The target is a DinB-like domain-containing protein from Micromonosporaceae.

Target sequence: MPLRDQPAQEPFESRDLELGAALGAWSEAQTLFQLELLGPLDAPGMDPTWLLRVVGHVLQAELVLFYGPHVDVSAFRSTRPEDGLYVGGETDITPSRLTEMLDELAAVEEGDAMPNWLCPAPDY

Starting minibinder sequence: MKQSKSRKRFERLLKIFKKYEKKLKKDPKNPDKIFEKYEKELEEFFEEILEKAKKEEDIEEKQQLKMTKHILKRAPYHYMKKLKKKIKQ

This is the structural model for those sequences.
Amino acid sequence: MPLRDQPAQEPFESRDLELGAALGAWSEAQTLFQLELLGPLDAPGMDPTWLLRVVGHVLQAELVLFYGPHVDVSAFRSTRPEDGLYVGGETDITPSRLTEMLDELAAVEEGDAMPNWLCPAPDY
Amino acid sequence: MKQSKSRKRFERLLKIFKKYEKKLKKDPKNPDKIFEKYEKELEEFFEEILEKAKKEEDIEEKQQLKMTKHILKRAPYHYMKKLKKKIKQ
Repeated sequence: MPLRDQPAQEPFESRDLELGAALGAWSEAQTLFQLELLGPLDAPGMDPTWLLRVVGHVLQAELVLFYGPHVDVSAFRSTRPEDGLYVGGETDITPSRLTEMLDELAAVEEGDAMPNWLCPAPDY
Repeated sequence: MKQSKSRKRFERLLKIFKKYEKKLKKDPKNPDKIFEKYEKELEEFFEEILEKAKKEEDIEEKQQLKMTKHILKRAPYHYMKKLKKKIKQ
């Protein structure tokens, strides 16, 4: 039987499924933080949104994975909250890049410096 | 257990998103008025968070509120801006 090809797969947000899976897998394997993962938060006809909050002894951060595979991150050091917020984000990210960014947050919790993509929040 | 305030704030924000996305897709000929109402409702929501942060004396709690505001504010404007461009084509 020839299967009716392709109509169900092409509008599929396969990148969004892969990104959501990567975020979920990282969250399940991760032991350094208290985590709150919210998603997929669908809007009809739009990419899913995922919201992740991580709380550690050294670092607190929130991440949004949003439409057009954008990620935004905001963080501060729980040990030095007076240093203020660090912010960063990337567009057109891949699952491997998302995982790398998340692993870099875990590295900060373990004592590393803030990754270079997290910058002090601008004055505005 | 104390329910996450961040979860409730995210859920409120997503309800606002879904409300105006639906209106915009249903009536794409007048996107500017829909965006204006969306922006006003977002401003009210974010002003609530900002006022809480101003009054908060615990520096860690203040940063948590500012962190949440930053995350919630940037993505919604980016999303609606892209949708507005797509419809105006």

All structures and binding effects described here are computed, and none has been measured.

## Variant 1: positions 74 and 75

What does R74K + A75V do in the binder's third helix?

Predicted binding is improved, and this variant becomes the current lead. R74 only grazes target D72, whereas K74 forms a salt bridge with it and packs against target V64. V75 gives up alanine's packing against target F66. The new charge pair is the likelier benefit, though neither swap is tested alone.

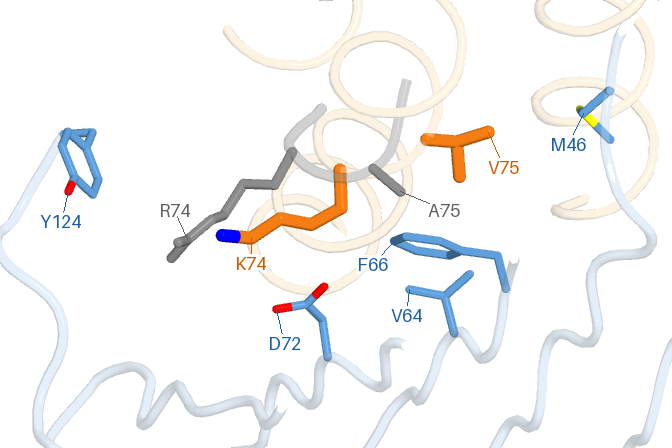
R74K + A75V near target V64, F66 and D72, with old side chains gray, new ones orange and target residues blue. Dashes in these pictures mark polar contacts in a single prediction; the text follows the consensus of the predictions, so the two can differ.

## Variant 2: positions 74 and 82

How does K74L + K82A, removing two lysines from helix 3, fare?

It ranks worse, so both lysines stay. L74 still rests against target D72 but cannot pair with its charge, and A82 loses a salt bridge to target D47. These acidic target residues appear to favor positive partners.

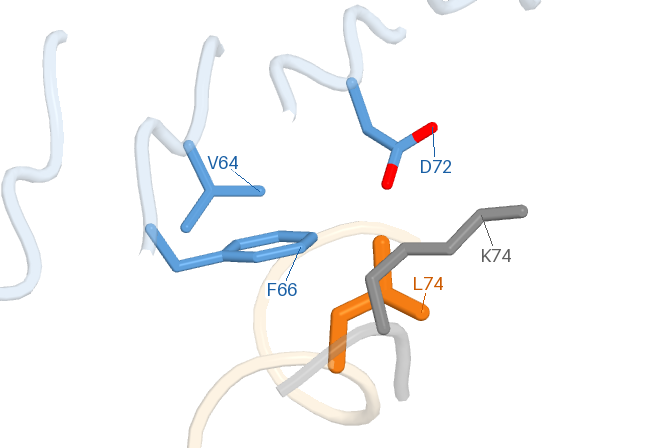
K74L beside target V64, F66 and D72.

## Variant 3: positions 60 and 63

What happens when E60I + Q63M makes the start of helix 3 less polar?

The variant outperforms the current lead in silico, and both swaps carry forward. Hydrogen bonds to target Q60 and the P81 backbone disappear. Instead, I60 lies against target F76, S78 and P81, and M63 against target F76, G84 and L85. Covering this largely hydrophobic patch probably outweighs the lost bonds.

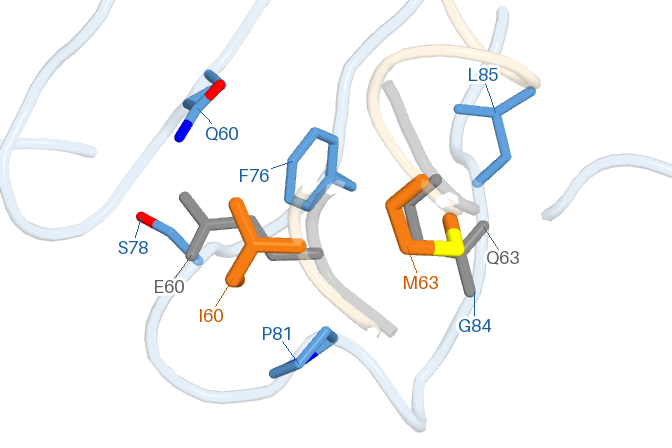
E60I + Q63M among target Q60, F76, P81 and L85.

## Variant 4: positions 7, 10 and 68

Does R7Q + F10L + T68D, spanning helices 1 and 3, make a difference?

Predicted binding is essentially unchanged, and the swaps are dropped. Q7 keeps target L38 but loses E36, while L10 meets target L41 and L51 as phenylalanine does. D68 replaces a hydrogen bond to target E62 with a close approach of like charges, at no evident net cost.

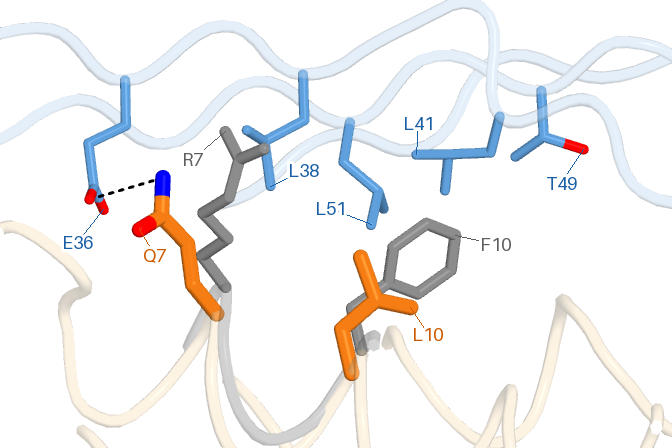
R7Q + F10L near target E36, L38, L41 and L51.

## Variant 5: positions 6, 10 and 59

Where does S6G + F10N + I59M rank?

It ranks far worse than the current lead. In helix 1, G6 loses serine's hydrogen bond to target E62, and N10 leaves target L41 and L51. M59 preserves the contact with target P81. Plausibly, polar asparagine suits the leucines poorly and glycine loosens the helix.

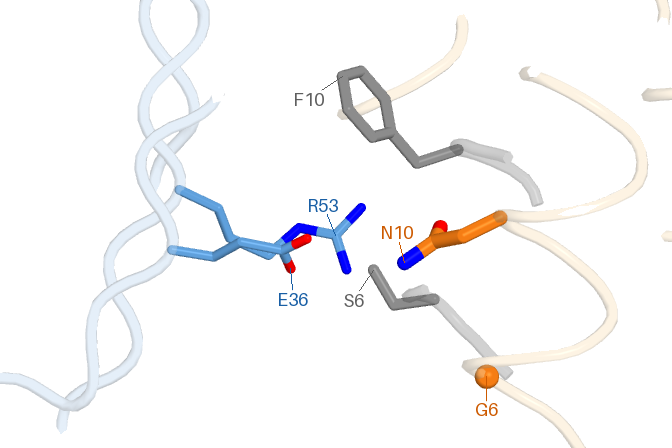
S6G + F10N near target E36 and R53, with the old binder overlaid on the new pose.

## Variant 6: positions 7, 21, 63 and 67

What follows from R7W + E21M + M63A + M67Q?

Predicted binding is sharply reduced, and the binder shifts on the target. In helix 3, A63 retains target F76 but no longer reaches G84 or L85, while Q67 puts a backbone-bonding amide where methionine packs. In helix 1, W7 adds target L51 and R53, and M21 eases off target P44. Weaker hydrophobic packing along helix 3 may be responsible.

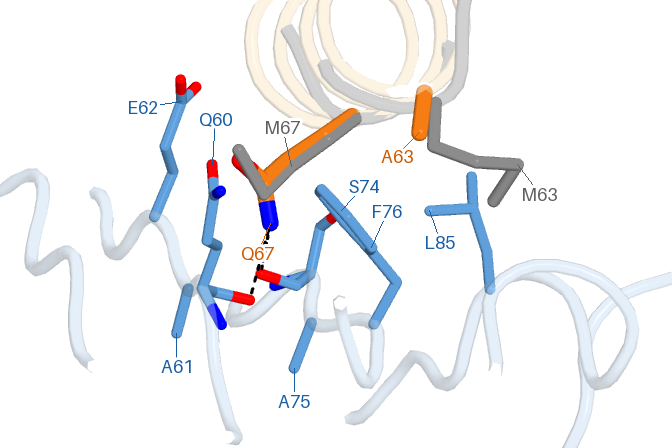
M63A + M67Q beside target Q60, S74, F76 and L85.

## Variant 7: positions 6, 10 and 63

How does S6N + F10A + M63F compare with the current lead?

The two rank about equally, so the lead stands. N6 loses the hydrogen bond to target E62, and A10 only brushes the target's leucines. F63 keeps methionine's partners and adds target P81. Gains may offset losses, or the ring at binder position 10 may be dispensable.

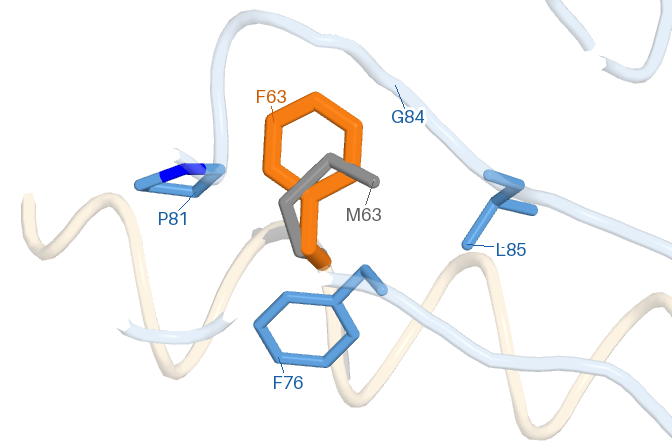
M63F with target F76, P81, G84 and L85.

## Variant 8: positions 21 and 71

What is the effect of E21M + I71V?

This variant underperforms in silico. Midway along helix 3, I71 spans target E62, V64, D72, V73 and S74, but valine, one carbon smaller, holds only E62 and V64. M21 also loses target P44. Poorer filling of the space against the target's strands is a likely cause.

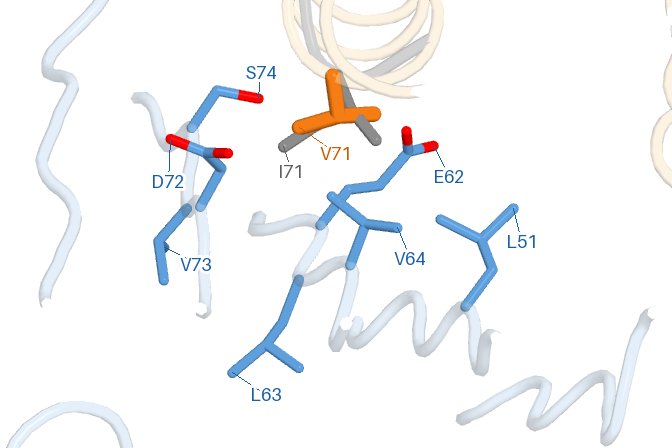
I71V against target E62, V64, D72, V73 and S74.

## Variant 9: positions 6, 21 and 79

What does S6L + E21G + Y79A do?

It ranks better and becomes the current lead. L6 exchanges serine's hydrogen bond for packing against target L38, L51, R53 and E62. G21 scarcely reaches target P44, and A79 keeps target M46 while losing G45. Leucine settling among leucines is the most visible gain, although the other swaps may contribute.

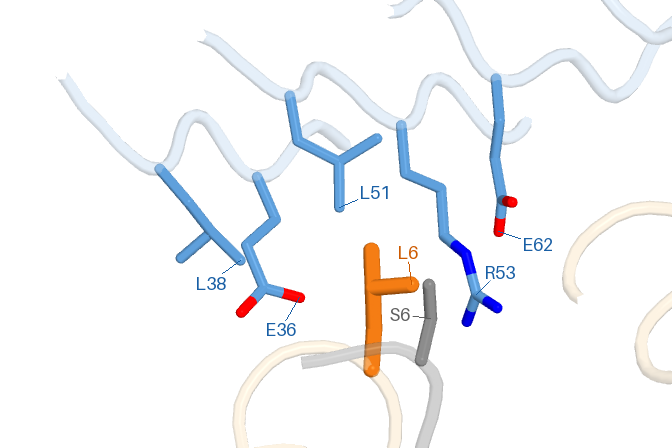
S6L among target L38, L51, R53 and E62.

## Variant 10: positions 4, 6, 63 and 78

How does the binder respond to S4H + L6A + M63D + H78T?

Predicted binding is greatly reduced. No reliable bound arrangement emerges, so the new contacts are unknown. In the current lead, S4 hydrogen-bonds to target E36, H78 meets target F66 and H70, and L6 and M63 cover hydrophobic patches. Shrinking L6 and placing a charge near target F76 could both be costly.

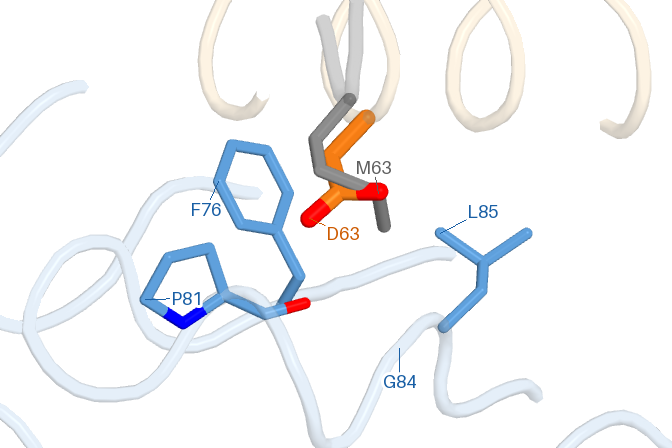
M63D with target F76, P81, G84 and L85.

## Variant 11: positions 4, 14, 17 and 67

What comes of adding charges through S4D + L14D + F17M + M67R?

The ranking hardly moves, and nothing is kept. R67 retains most of methionine's packing and forms a salt bridge with target E62, perhaps offsetting its closeness to positive target R53. D14 loses target M46, while M17 maintains that contact. In the opening loop, D4 trades a hydrogen bond to target E36 for a backbone one to target R53.

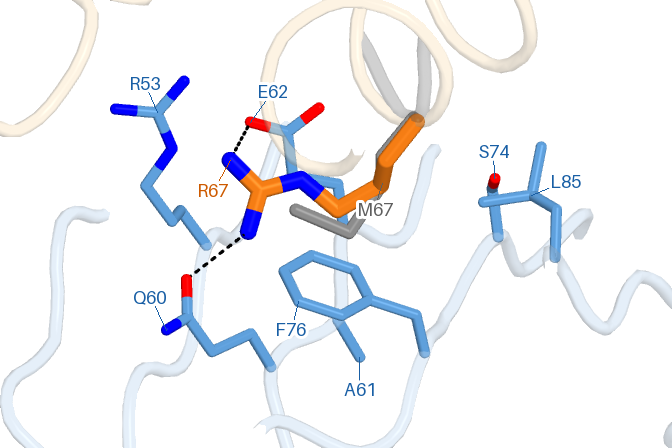
M67R near target R53, Q60, E62 and F76.

## Variant 12: positions 6, 7, 66 and 79

Does L6F + R7E + K66L + A79H alter the prediction?

Predicted binding is about unchanged, leaving the current lead in place. F6 covers the same residues as leucine, suggesting room for a ring. E7 keeps target L38 despite the nearby negative E36, and position 66 still only skims target L85. H79 adds a hydrogen bond to the target's P44 backbone, without net benefit.

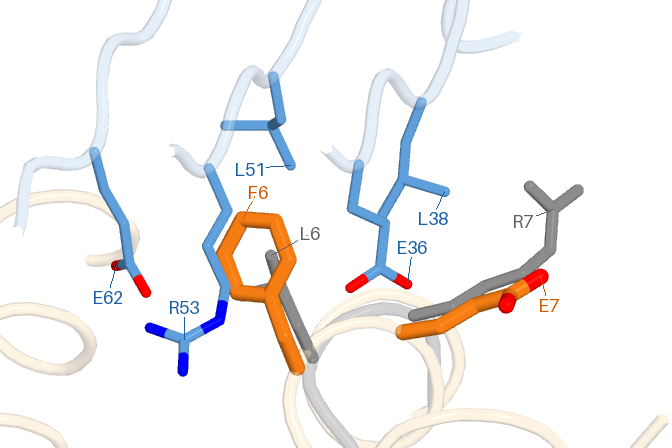
L6F + R7E beside target E36, L38, L51 and R53.

## Variant 13: positions 22, 38, 70 and 73

How does K22E + Y38M + H70Y + K73E, touching all three helices, fare?

It outperforms the current lead in silico and replaces it. Y70 keeps histidine's contacts with target S74 and V87 and adds packing and a backbone hydrogen bond to target Y124. E73 and the unchanged binder K69 also gain hydrogen bonds to Y124, although binder K74 loses its salt bridge. Positions 22 and 38 have no lasting target contact before or after, so engaging the target's terminal tyrosine is the probable gain.

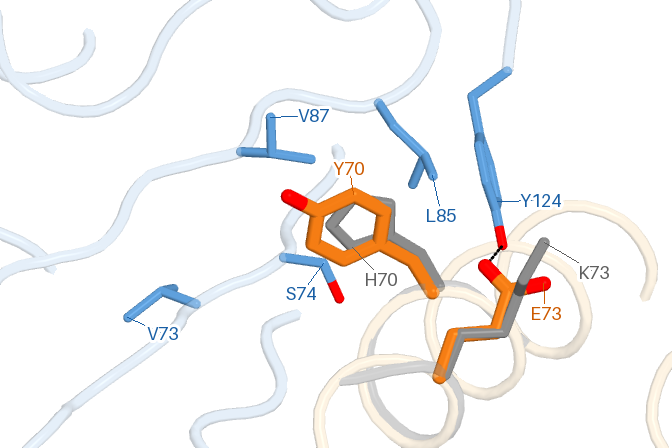
H70Y + K73E near target S74, V87 and Y124.

## Variant 14: positions 14, 60, 71 and 72

What does the mostly conservative set L14M + I60V + I71L + L72N produce?

The variant ranks far worse. M14 loses target A43, and V60 keeps target F76 but not S78 or P81. L71 exchanges target V64 for S74, while N72 gives up a faint contact with target L51. Side-chain shape seems to matter beyond hydrophobicity, though the loss cannot be assigned to one swap.

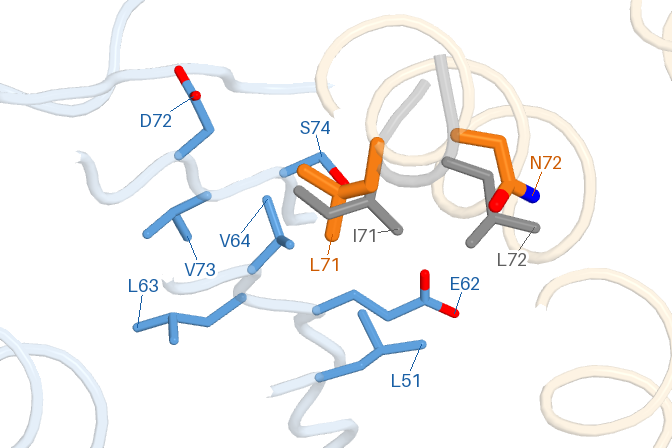
I71L + L72N with target L51, V64, D72 and S74.

## Variant 15: positions 17, 25 and 31

What happens with F17L + K25Q + P31A in helices 1 and 2?

It performs about level with the current lead in silico and is set aside. Position 17 only grazes the target with either side chain, Q25 just reaches target P44, and position 31 stays clear. The result fits residues at or beyond the interface's edge.

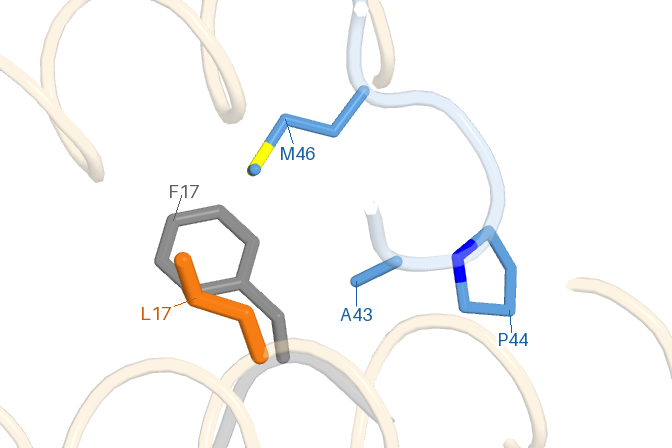
F17L near target A43, P44 and M46.

## Variant 16: positions 14 and 55

How does L14E + K55N affect the design?

Predicted binding is effectively unchanged, so the current lead remains. E14 trades leucine's packing against target A43 and M46 for contact with target L41 and a hydrogen bond to the D42 backbone. Position 55, in helix 2, stays off the target. Position 14 apparently need not be hydrophobic.

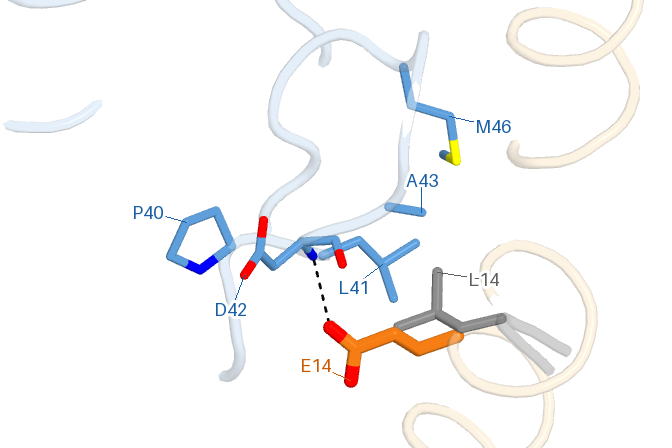
L14E beside target L41, D42, A43 and M46.

## Variant 17: positions 69 and 72

What results from K69G + L72F in helix 3?

Predicted binding is reduced. G69 loses lysine's hydrogen bond to target Y124, and binder Y70 loses its backbone bond there too. F72, like leucine, hardly meets target L51. A looser hold on Y124, perhaps compounded by glycine's flexibility, could explain the drop.

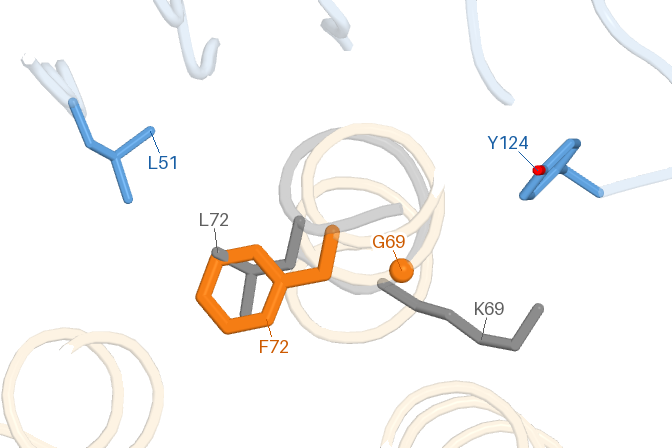
K69G + L72F with target L51 and Y124.

## Variant 18: positions 14, 66, 68 and 72

How does the aromatic-rich L14F + K66F + T68S + L72Y perform?

It underperforms in silico. F14 spreads across target L41, D42, M46 and T49, F66 and Y72 firm up contacts with target Y124 and L51 respectively, and S68 keeps threonine's hydrogen bonds. However, binder K69 and Y70 lose their bonds to Y124, and binder I71 loses target L63. The added bulk may displace more useful interactions.

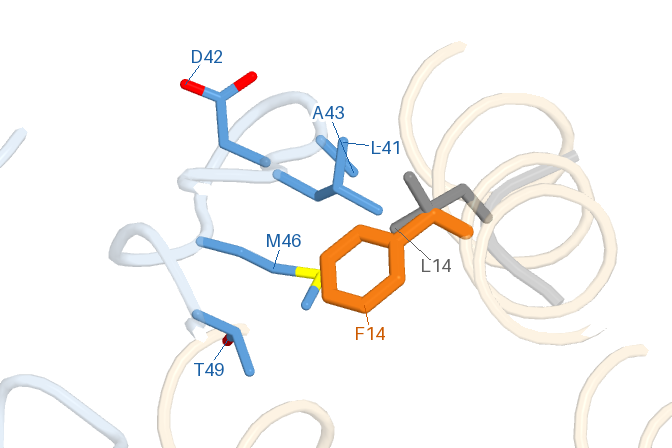
L14F among target L41, D42, M46 and T49.

## Variant 19: positions 6, 71 and 72

Where does L6I + I71E + L72N rank?

It ranks far worse, and its placement is too uncertain to read contacts from. Glutamate replaces an isoleucine that sits against hydrophobic target L63, V64 and V73 and acidic E62 and D72. Burying a negative charge there is probably unfavorable, though the other two swaps may share the blame.

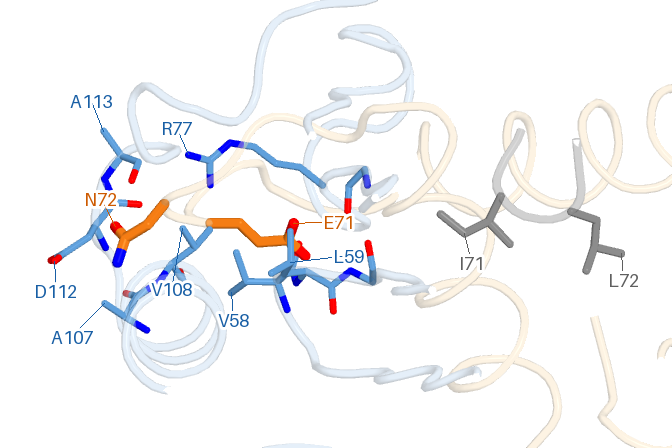
I71E + L72N overlaid on the earlier design's pose, with target V58, L59, Q60, F76 and R77 among those drawn.

## The final design

Variant 13 is the best overall and ranks far better than the starting design. It carries S6L + E21G + K22E + Y38M + E60I + Q63M + H70Y + K73E + R74K + A75V + Y79A.

Final sequence: MKQSKLRKRFERLLKIFKKYGEKLKKDPKNPDKIFEKMEKELEEFFEEILEKAKKEEDIIEKMQLKMTKYILEKVPYHAMKKLKKKIKQ

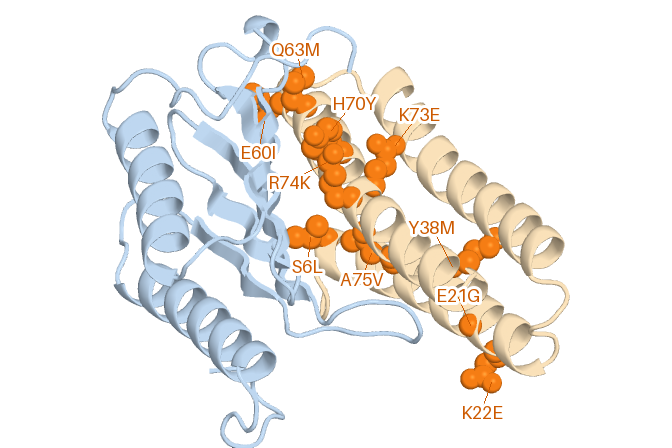
The final complex, with the target pale blue, the binder pale orange and side chains that differ from the start as orange spheres.

## What this target wants

The predictions favor a hydrophobic face on binder helix 3: isoleucine at 60 and methionine, or possibly phenylalanine, at 63 around target F76, plus isoleucine at 71 against the strands. Methionine suits 67, where arginine also appears tolerated. On helix 1, leucine or phenylalanine at 6 covers target L38 and L51.

Around that core, they favor binder K69, Y70 and E73 hydrogen-bonding to target Y124, and lysines at 74 and 82 near target D72 and D47. Binder positions 14 and 17 look permissive, and 10 accepts smaller nonpolar residues.

Because swaps always come in groups, the cautions are inferences. The predictions favor avoiding any replacement of binder I71 or L72, small or acidic residues at 63, asparagine at 10, glycine or alanine at 6, and changes that disturb the hydrogen bonds to target Y124.